Mutational analysis of a nanobody designed against an AlpA family phage regulatory protein

The target was an AlpA family phage regulatory protein from Alphaproteobacteria, or possibly one domain of it: MISEHVFNDGFVRLSSILGPDGPIPISRSSWWQGVRDGRFPAPLKIGPRTTVWRVSEVSALIDQLQDEIVPHNDQNSPPANSSELKEG

The starting nanobody, numbered sequentially along its chain, was: QVQLQESGGGSVQAGGSLRLSCVASGSTSSIYEMDWYRQAPGKQRELVAGILFNGSAGYGDFVKGRFTISRDNAKNTVYLQMDSLKPEDTAVYYCAAAGYYSDDDDYDYWGHGTQVTVSS

Predicted complex (target, then binder):
Amino acid sequence: MISEHVFNDGFVRLSSILGPDGPIPISRSSWWQGVRDGRFPAPLKIGPRTTVWRVSEVSALIDQLQDEIVPHNDQNSPPANSSELKEG
Amino acid sequence: QVQLQESGGGSVQAGGSLRLSCVASGSTSSIYEMDWYRQAPGKQRELVAGILFNGSAGYGDFVKGRFTISRDNAKNTVYLQMDSLKPEDTAVYYCAAAGYYSDDDDYDYWGHGTQVTVSS
Repeated sequence: MISEHVFNDGFVRLSSILGPDGPIPISRSSWWQGVRDGRFPAPLKIGPRTTVWRVSEVSALIDQLQDEIVPHNDQNSPPANSSELKEG
Repeated sequence: QVQLQESGGGSVQAGGSLRLSCVASGSTSSIYEMDWYRQAPGKQRELVAGILFNGSAGYGDFVKGRFTISRDNAKNTVYLQMDSLKPEDTAVYYCAAAGYYSDDDDYDYWGHGTQVTVSS
């Protein structure tokens, strides 16, 4: 499928994902552990100094995490530990 | 802590090749990226190449396909294969590593550097 924007998938740096106004408020160590474990999107280099993530992949992760936090009873399996992404 | 040790520097004639190595030791599981920098006398330090733990690599524009960065995760080692060397490649080459505390342009660890000298 083609993205709806030719040049607007965009990239973000880690500080925009985890920062004070970022959408995923977890520790850097938790983020990198998730990347290493394949739970979070893989980084890309777009230049020798610049490590980024695709906006679409970060957005998909946010959607996935929201689905796992769906508020209903949890008398069976509790929400996956992905809802506890923030650790020090 | 992580220690970085570069090796493989030396003197070569223009057009020659060298292979640099950077071995990381210590608490290396926190390292997500290992990069090569160089600094010639009187110039600013410049990023030559970088490689993420997953193999994604980037190069400075001046490299123009002459250098190749690679990694051996089992040995915690990153290599810089330098071909078609020119006198302007003469510099001290430094290894740098980024991990849990790194931000976009920060590195947690630096090596001591290895000298590369390219003669005409």

All structures and binding outcomes described here were predicted by computation, and none was measured.

In round 1, Tyr100Asp in CDR3 gave better predicted binding than the starting design. Tyr100 had packed against the target's helical Ser29 and Trp32. Aspartate kept this packing and added a salt bridge to target Arg36, which probably outweighed the weakening of some CDR1 contacts. The variant became the parent, the best design so far and the basis for further mutation.

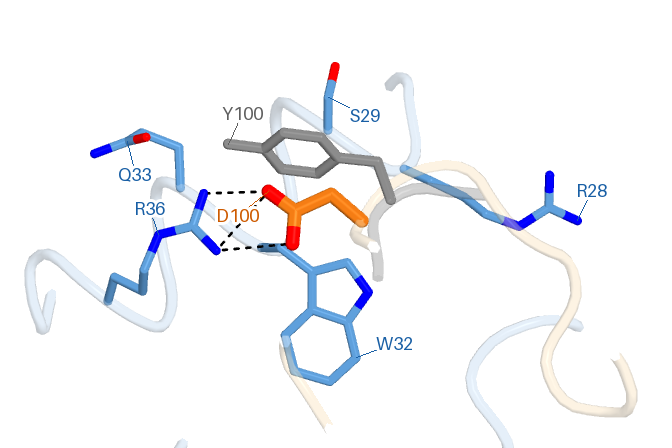
Tyr100Asp near target Ser29, Trp32 and Arg36, with the old side chain in gray, the new one in orange and target residues in blue. Here and below, any dashes link polar atoms that lie close in one sampled model; the description keeps to bonds found in a majority of the models.

With Ser56Asp in CDR2 and Asp100Ile in CDR3, predicted affinity fell in round 2. Asp56 preserved the hydrogen bond to the target's Lys45 backbone. Ile100 still packed on target Ser29 and Trp32 and gained a backbone hydrogen bond to Arg28, but could not form the Arg36 salt bridge. That loss was a plausible cause, although the mutations were not separated.

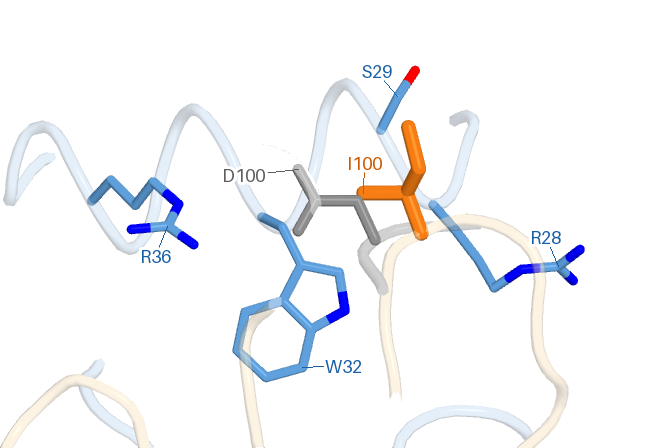
Asp100Ile beside target Arg28, Ser29, Trp32 and Arg36.

According to the prediction for round 3, the CDR2 variant Gly58Arg bound far worse than the parent. Gly58 had lain just within reach of target Lys45, Gly47 and Pro48, and the variant could not be placed reliably on the target. A long, positive side chain may have been both crowded and repelled beside Lys45.

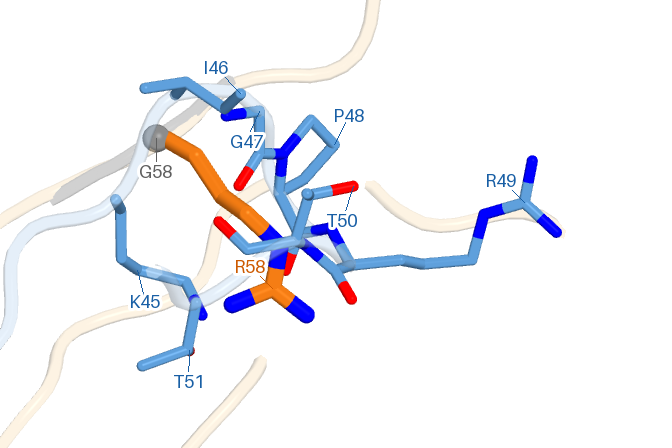
Gly58Arg overlaid on the earlier design's pose, with target Lys45 through Thr51.

Round 4 combined Tyr32Met in CDR1 with Asp104Gln in CDR3, and the parent remained the better predicted binder. Met32 retained contact with target Trp32 and also reached Arg36. Gln104 exchanged a salt bridge with target Arg13 for a hydrogen bond to the Thr51 backbone, while binder Leu52 lost contact with target Leu44. Removing the charge may have been costly, but neither mutation was tested alone.

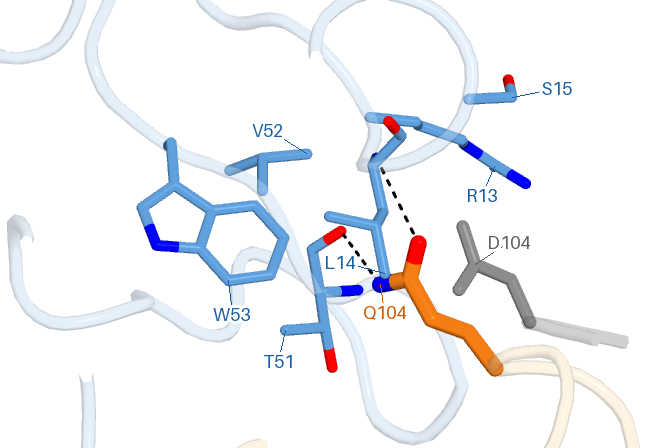
Asp104Gln with target Arg13, Ser15 and Thr51.

Gly58Ser, in round 5, was expected to weaken binding. Serine turned glycine's marginal contacts into packing against target Lys45, Gly47 and Pro48, and hydrogen bonded to the Gly47 backbone. Elsewhere, hydrogen bonds were gained, but binder Asp100 lost its packing on target Trp32. Together with the arginine result, this suggested that even a small side chain here disturbed the wider fit.

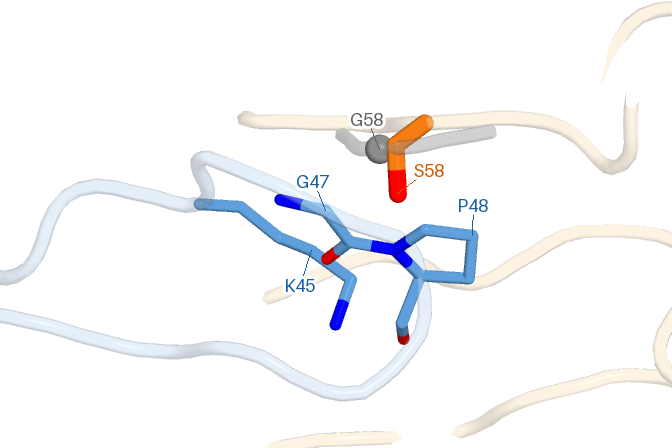
Gly58Ser beside target Lys45, Gly47 and Pro48.

For Tyr32Phe in CDR1 with Gly50Tyr in CDR2, the prediction in round 6 was far worse than for the parent. Tyr32 had rested on target Trp32 and Gly50 had grazed Lys45 and Pro48, but the variant had no convincing binding mode. Inserting a ring in place of glycine seemed more disruptive than removing a hydroxyl, though this remained an inference.

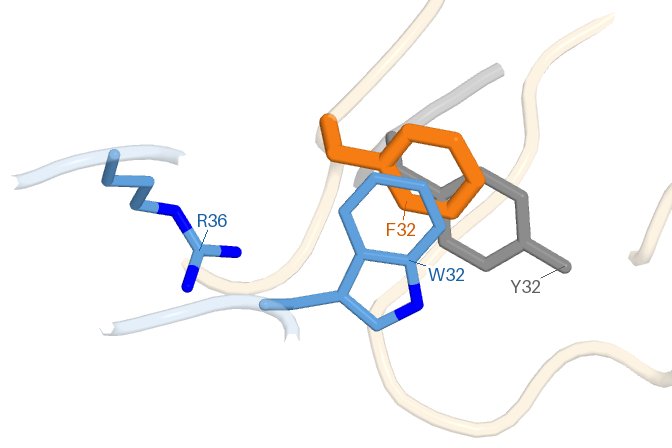
Tyr32Phe with target Trp32 and Arg36.

With Glu33Tyr in CDR1, predicted affinity dropped sharply in round 7. Glu33 had formed a salt bridge with Lys45 on a target strand, and the tyrosine variant yielded no trustworthy complex. A bulky, neutral ring was presumably a poor substitute for the carboxylate that balanced this lysine.

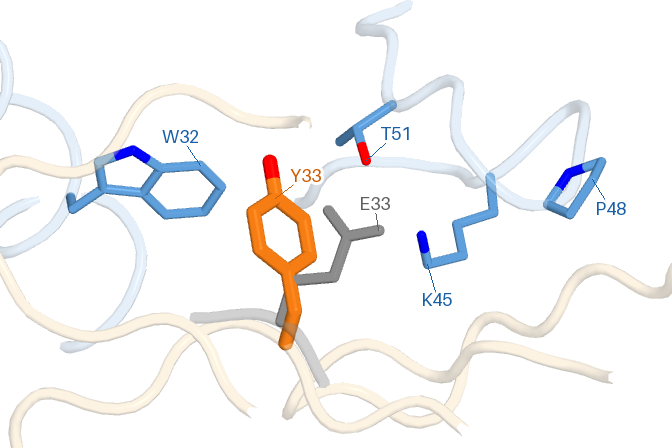
Glu33Tyr near target Trp32, Lys45, Pro48 and Thr51.

In round 8, the variant carrying Tyr32Arg in CDR1 and Tyr101Gly in CDR3 was predicted to bind far better than the parent, and replaced it. Arg32 packed on target Trp32 as tyrosine had, and Gly101 lay only loosely against Arg28 and Ser29. Binder Leu52 and Asp105 lost their respective contacts with target Leu44 and Arg13. A cation–π interaction with the tryptophan or a more flexible CDR3 could have helped, but the contacts did not explain the gain or assign it to either mutation.

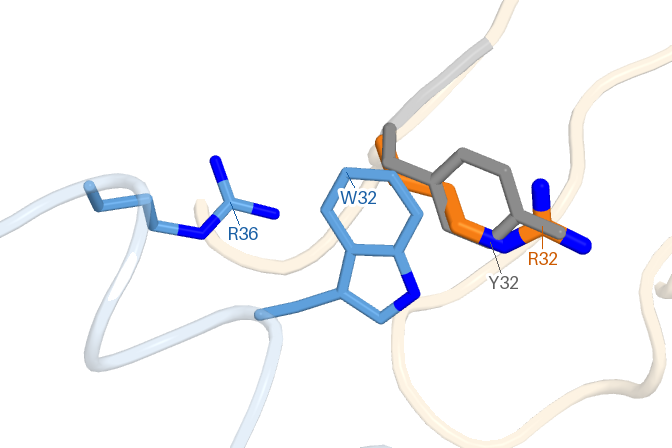
Tyr32Arg with target Trp32 and Arg36.

Round 9 introduced Ile51Gln in CDR2 and Asp104Tyr in CDR3, which roughly matched the parent in predicted binding and were not retained. Position 51 stayed peripheral to target Lys45. Asp104, by then paired with target Arg28, gave way to a ring that packed on Leu14, Ser15 and Arg28, while binder Gly101 and Ser102 gained backbone hydrogen bonds to Arg28. These contacts may have compensated for the lost salt bridge.

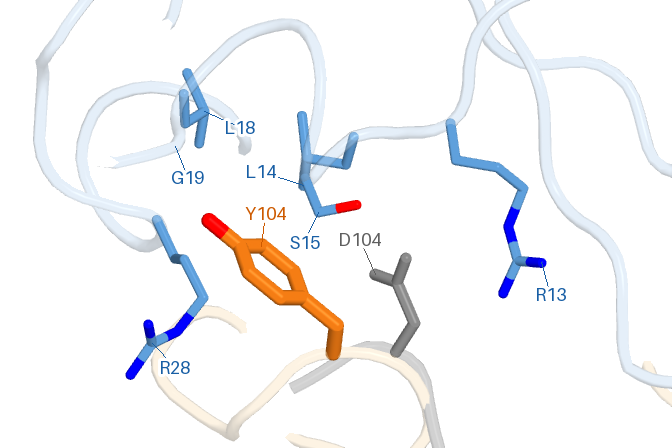
Asp104Tyr among target Leu14, Ser15 and Arg28.

Phe53Pro in CDR2 was expected to weaken binding severely in round 10. Phe53 had packed against Trp32, Val35 and Arg36 on the target helix, whereas proline made no persistent contact. The aromatic ring probably supplied important nonpolar burial, and proline may also have distorted the loop.

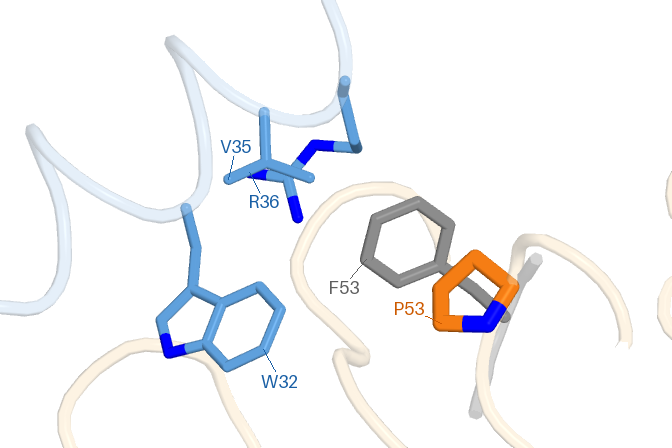
Phe53Pro facing target Trp32, Val35 and Arg36.

Against the parent, Glu33Thr came out worse in the prediction for round 11. Threonine lost the salt bridge to target Lys45 and found no stable replacement, and binder Asn54 lost its hydrogen bond to the target's Pro43 backbone. Since both a large and a small neutral residue had fared worse, the charge at position 33 appeared to matter.

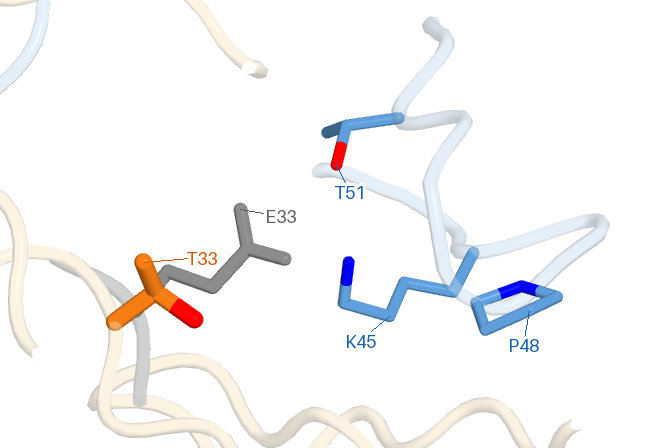
Glu33Thr with target Lys45, Pro48 and Thr51.

With Asp100Glu and Gly101Asp in CDR3, predicted affinity fell steeply in round 12. Glu100 kept the salt bridge to target Arg36 and the packing on Trp32, and added contact with Ser29. Asp101, like glycine, hardly engaged target Arg28 and Ser29. The contacts did not account for the decline, although the longer acid or the loss of glycine's flexibility might have strained the loop.

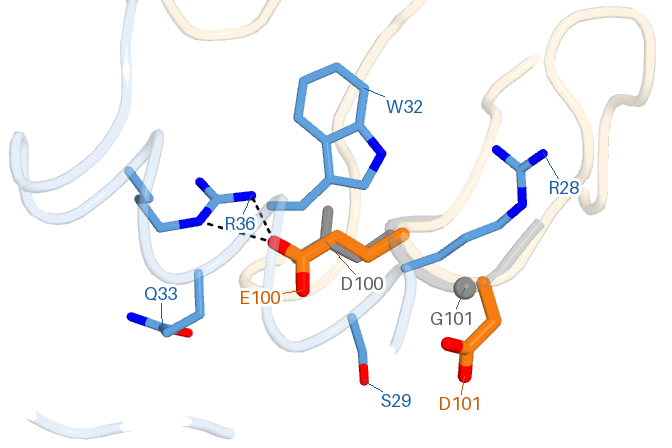
Asp100Glu and Gly101Asp near target Arg28, Ser29, Trp32 and Arg36.

According to the prediction for round 13, the CDR3 variant Ser102Glu bound less well than the parent. Both residues made only glancing contact with target Arg28, so the added charge gained no salt bridge. It may instead have been unfavorable in a loop already rich in aspartate.

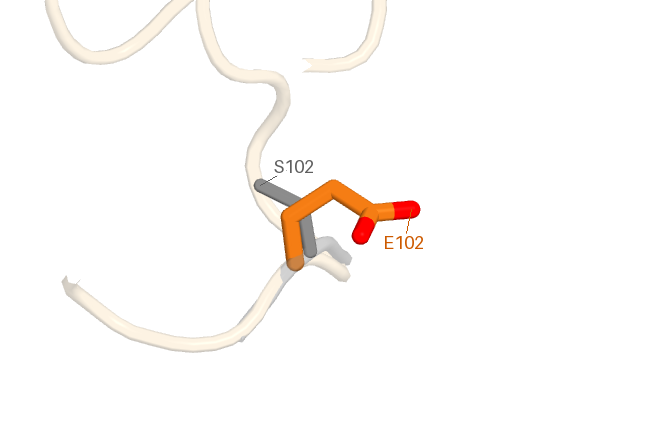
Ser102Glu, with no target residue close enough to be drawn.

Round 14 tested Ala57Val in CDR2, and the parent was again the stronger predicted binder. Valine, like alanine, only skirted target Lys45, while binder Glu33 gained packing against that lysine. These small differences offered no clear reason for the result.

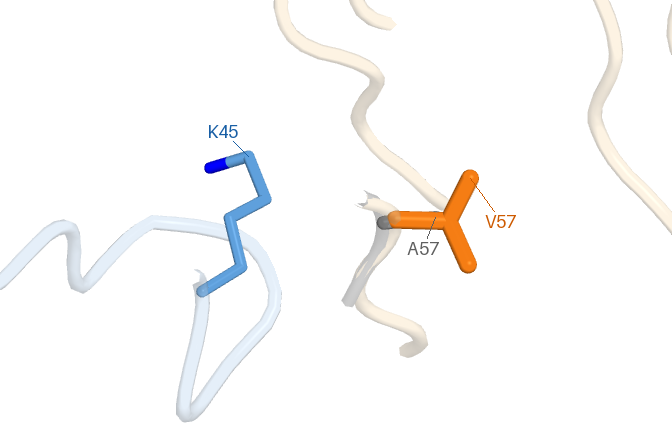
Ala57Val near target Lys45.

Tyr59Val in CDR2 was expected to improve binding in round 15, and the variant became the parent. Tyrosine had brushed target Gly47 and Pro48, and valine remained only faintly in contact with Pro48. As no interaction was added, any benefit was probably indirect, perhaps through the β-branched residue supporting the local backbone.

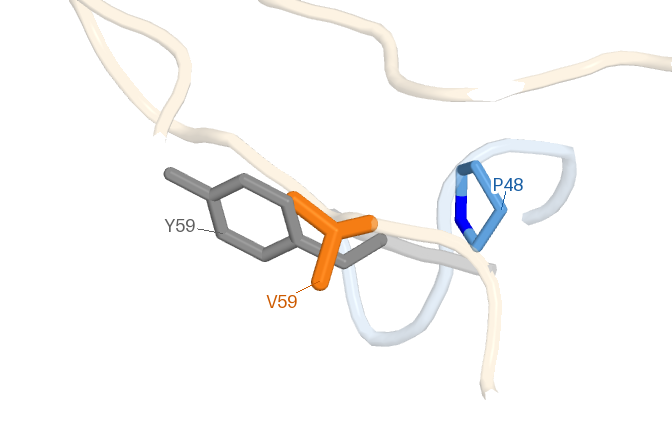
Tyr59Val near target Pro48.

For binder Ser29Thr in CDR1, the prediction in round 16 was essentially equivalent to that for the parent, which was kept. Both residues hydrogen bonded to target Arg36 through their backbone, which would explain why an extra side-chain methyl group made little difference.

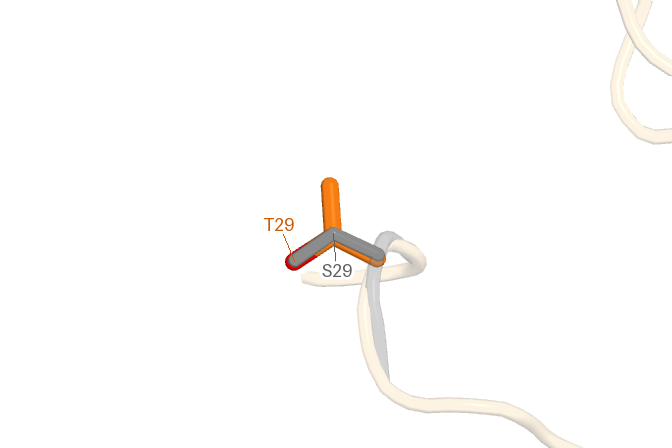
Binder Ser29Thr, with no target residue near enough to be shown.

With Ser56Thr in CDR2 and Asp105Phe in CDR3, predicted affinity declined in round 17. Thr56 packed on target Leu44 and Lys45 but lost serine's hydrogen bond to the Lys45 backbone, and binder Asn54 lost its bond to target Pro43. Phe105 still packed on target Arg49 but lacked the salt bridge that Asp105 had by then formed with it. Packing apparently failed to replace the polar interactions, though the cost could not be divided between the mutations.

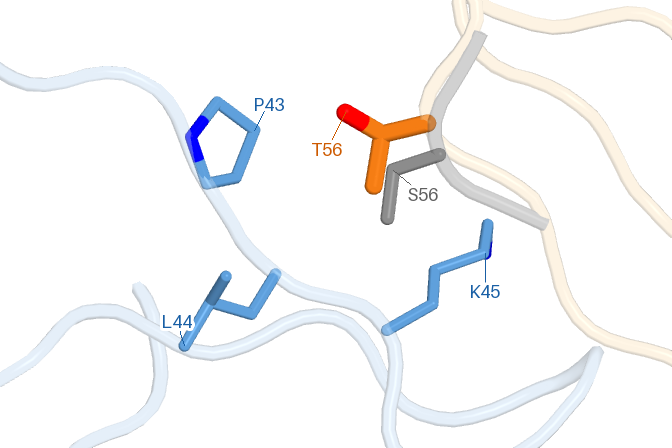
Ser56Thr beside target Pro43, Leu44 and Lys45.

In round 18, the Ala57Tyr variant was predicted to bind about as well as the parent and was not adopted. Tyrosine, like alanine, scarcely met target Lys45. Tolerance of so large a ring suggested that size alone had not caused the earlier decline with valine.

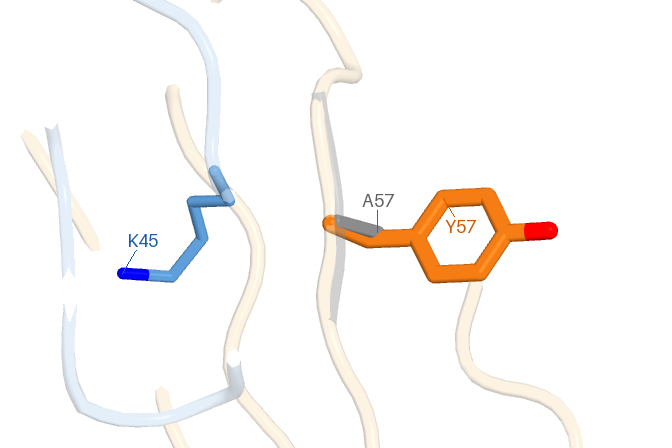
Ala57Tyr near target Lys45.

The best design was therefore the parent from round 15, which carried Tyr32Arg, Tyr59Val, Tyr100Asp and Tyr101Gly. It had a confidently modelled interface and was predicted to bind far better than the starting nanobody.

Its sequence was: QVQLQESGGGSVQAGGSLRLSCVASGSTSSIREMDWYRQAPGKQRELVAGILFNGSAGVGDFVKGRFTISRDNAKNTVYLQMDSLKPEDTAVYYCAAAGDGSDDDDYDYWGHGTQVTVSS

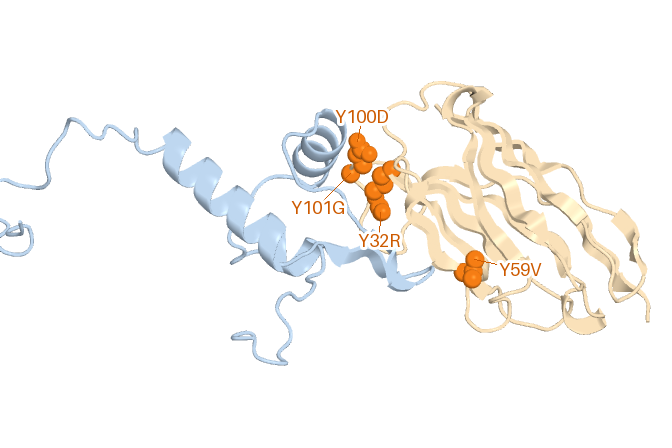
The final complex, with the target in pale blue, the binder in pale orange and side chains that differ from the start as orange spheres.

Overall, the predictions favored a binder that met the target's basic residues with well-placed acids: Glu33 against Lys45, Asp100 against Arg36, Asp103 and Asp104 against Arg28, and Asp105 against Arg49. Support was most direct for binder positions 33 and 100, while position 104 accepted tyrosine in a double mutant. The target's helical patch of Trp32, Val35 and Arg36 was best served by the aromatic Phe53, with binder Arg32 also lying against the tryptophan. Along the target's strand and adjoining loops, the small polar Asn54 and Ser56 bonded to the backbone, and binder Leu47 and Leu52 supplied nonpolar packing, although of these only Ser56 was varied.

The predictions also favored glycine at binder position 58, valine over tyrosine at 59 and, on the evidence of paired mutations only, glycine at 50 and 101. They argued against neutralizing Glu33, placing proline at 53, valine at 57, or further acids at 101 and 102. Additional contacts alone did not reliably improve predicted binding, and the best design kept its salt bridges and aromatic packing while shedding two peripheral tyrosines at positions 59 and 101.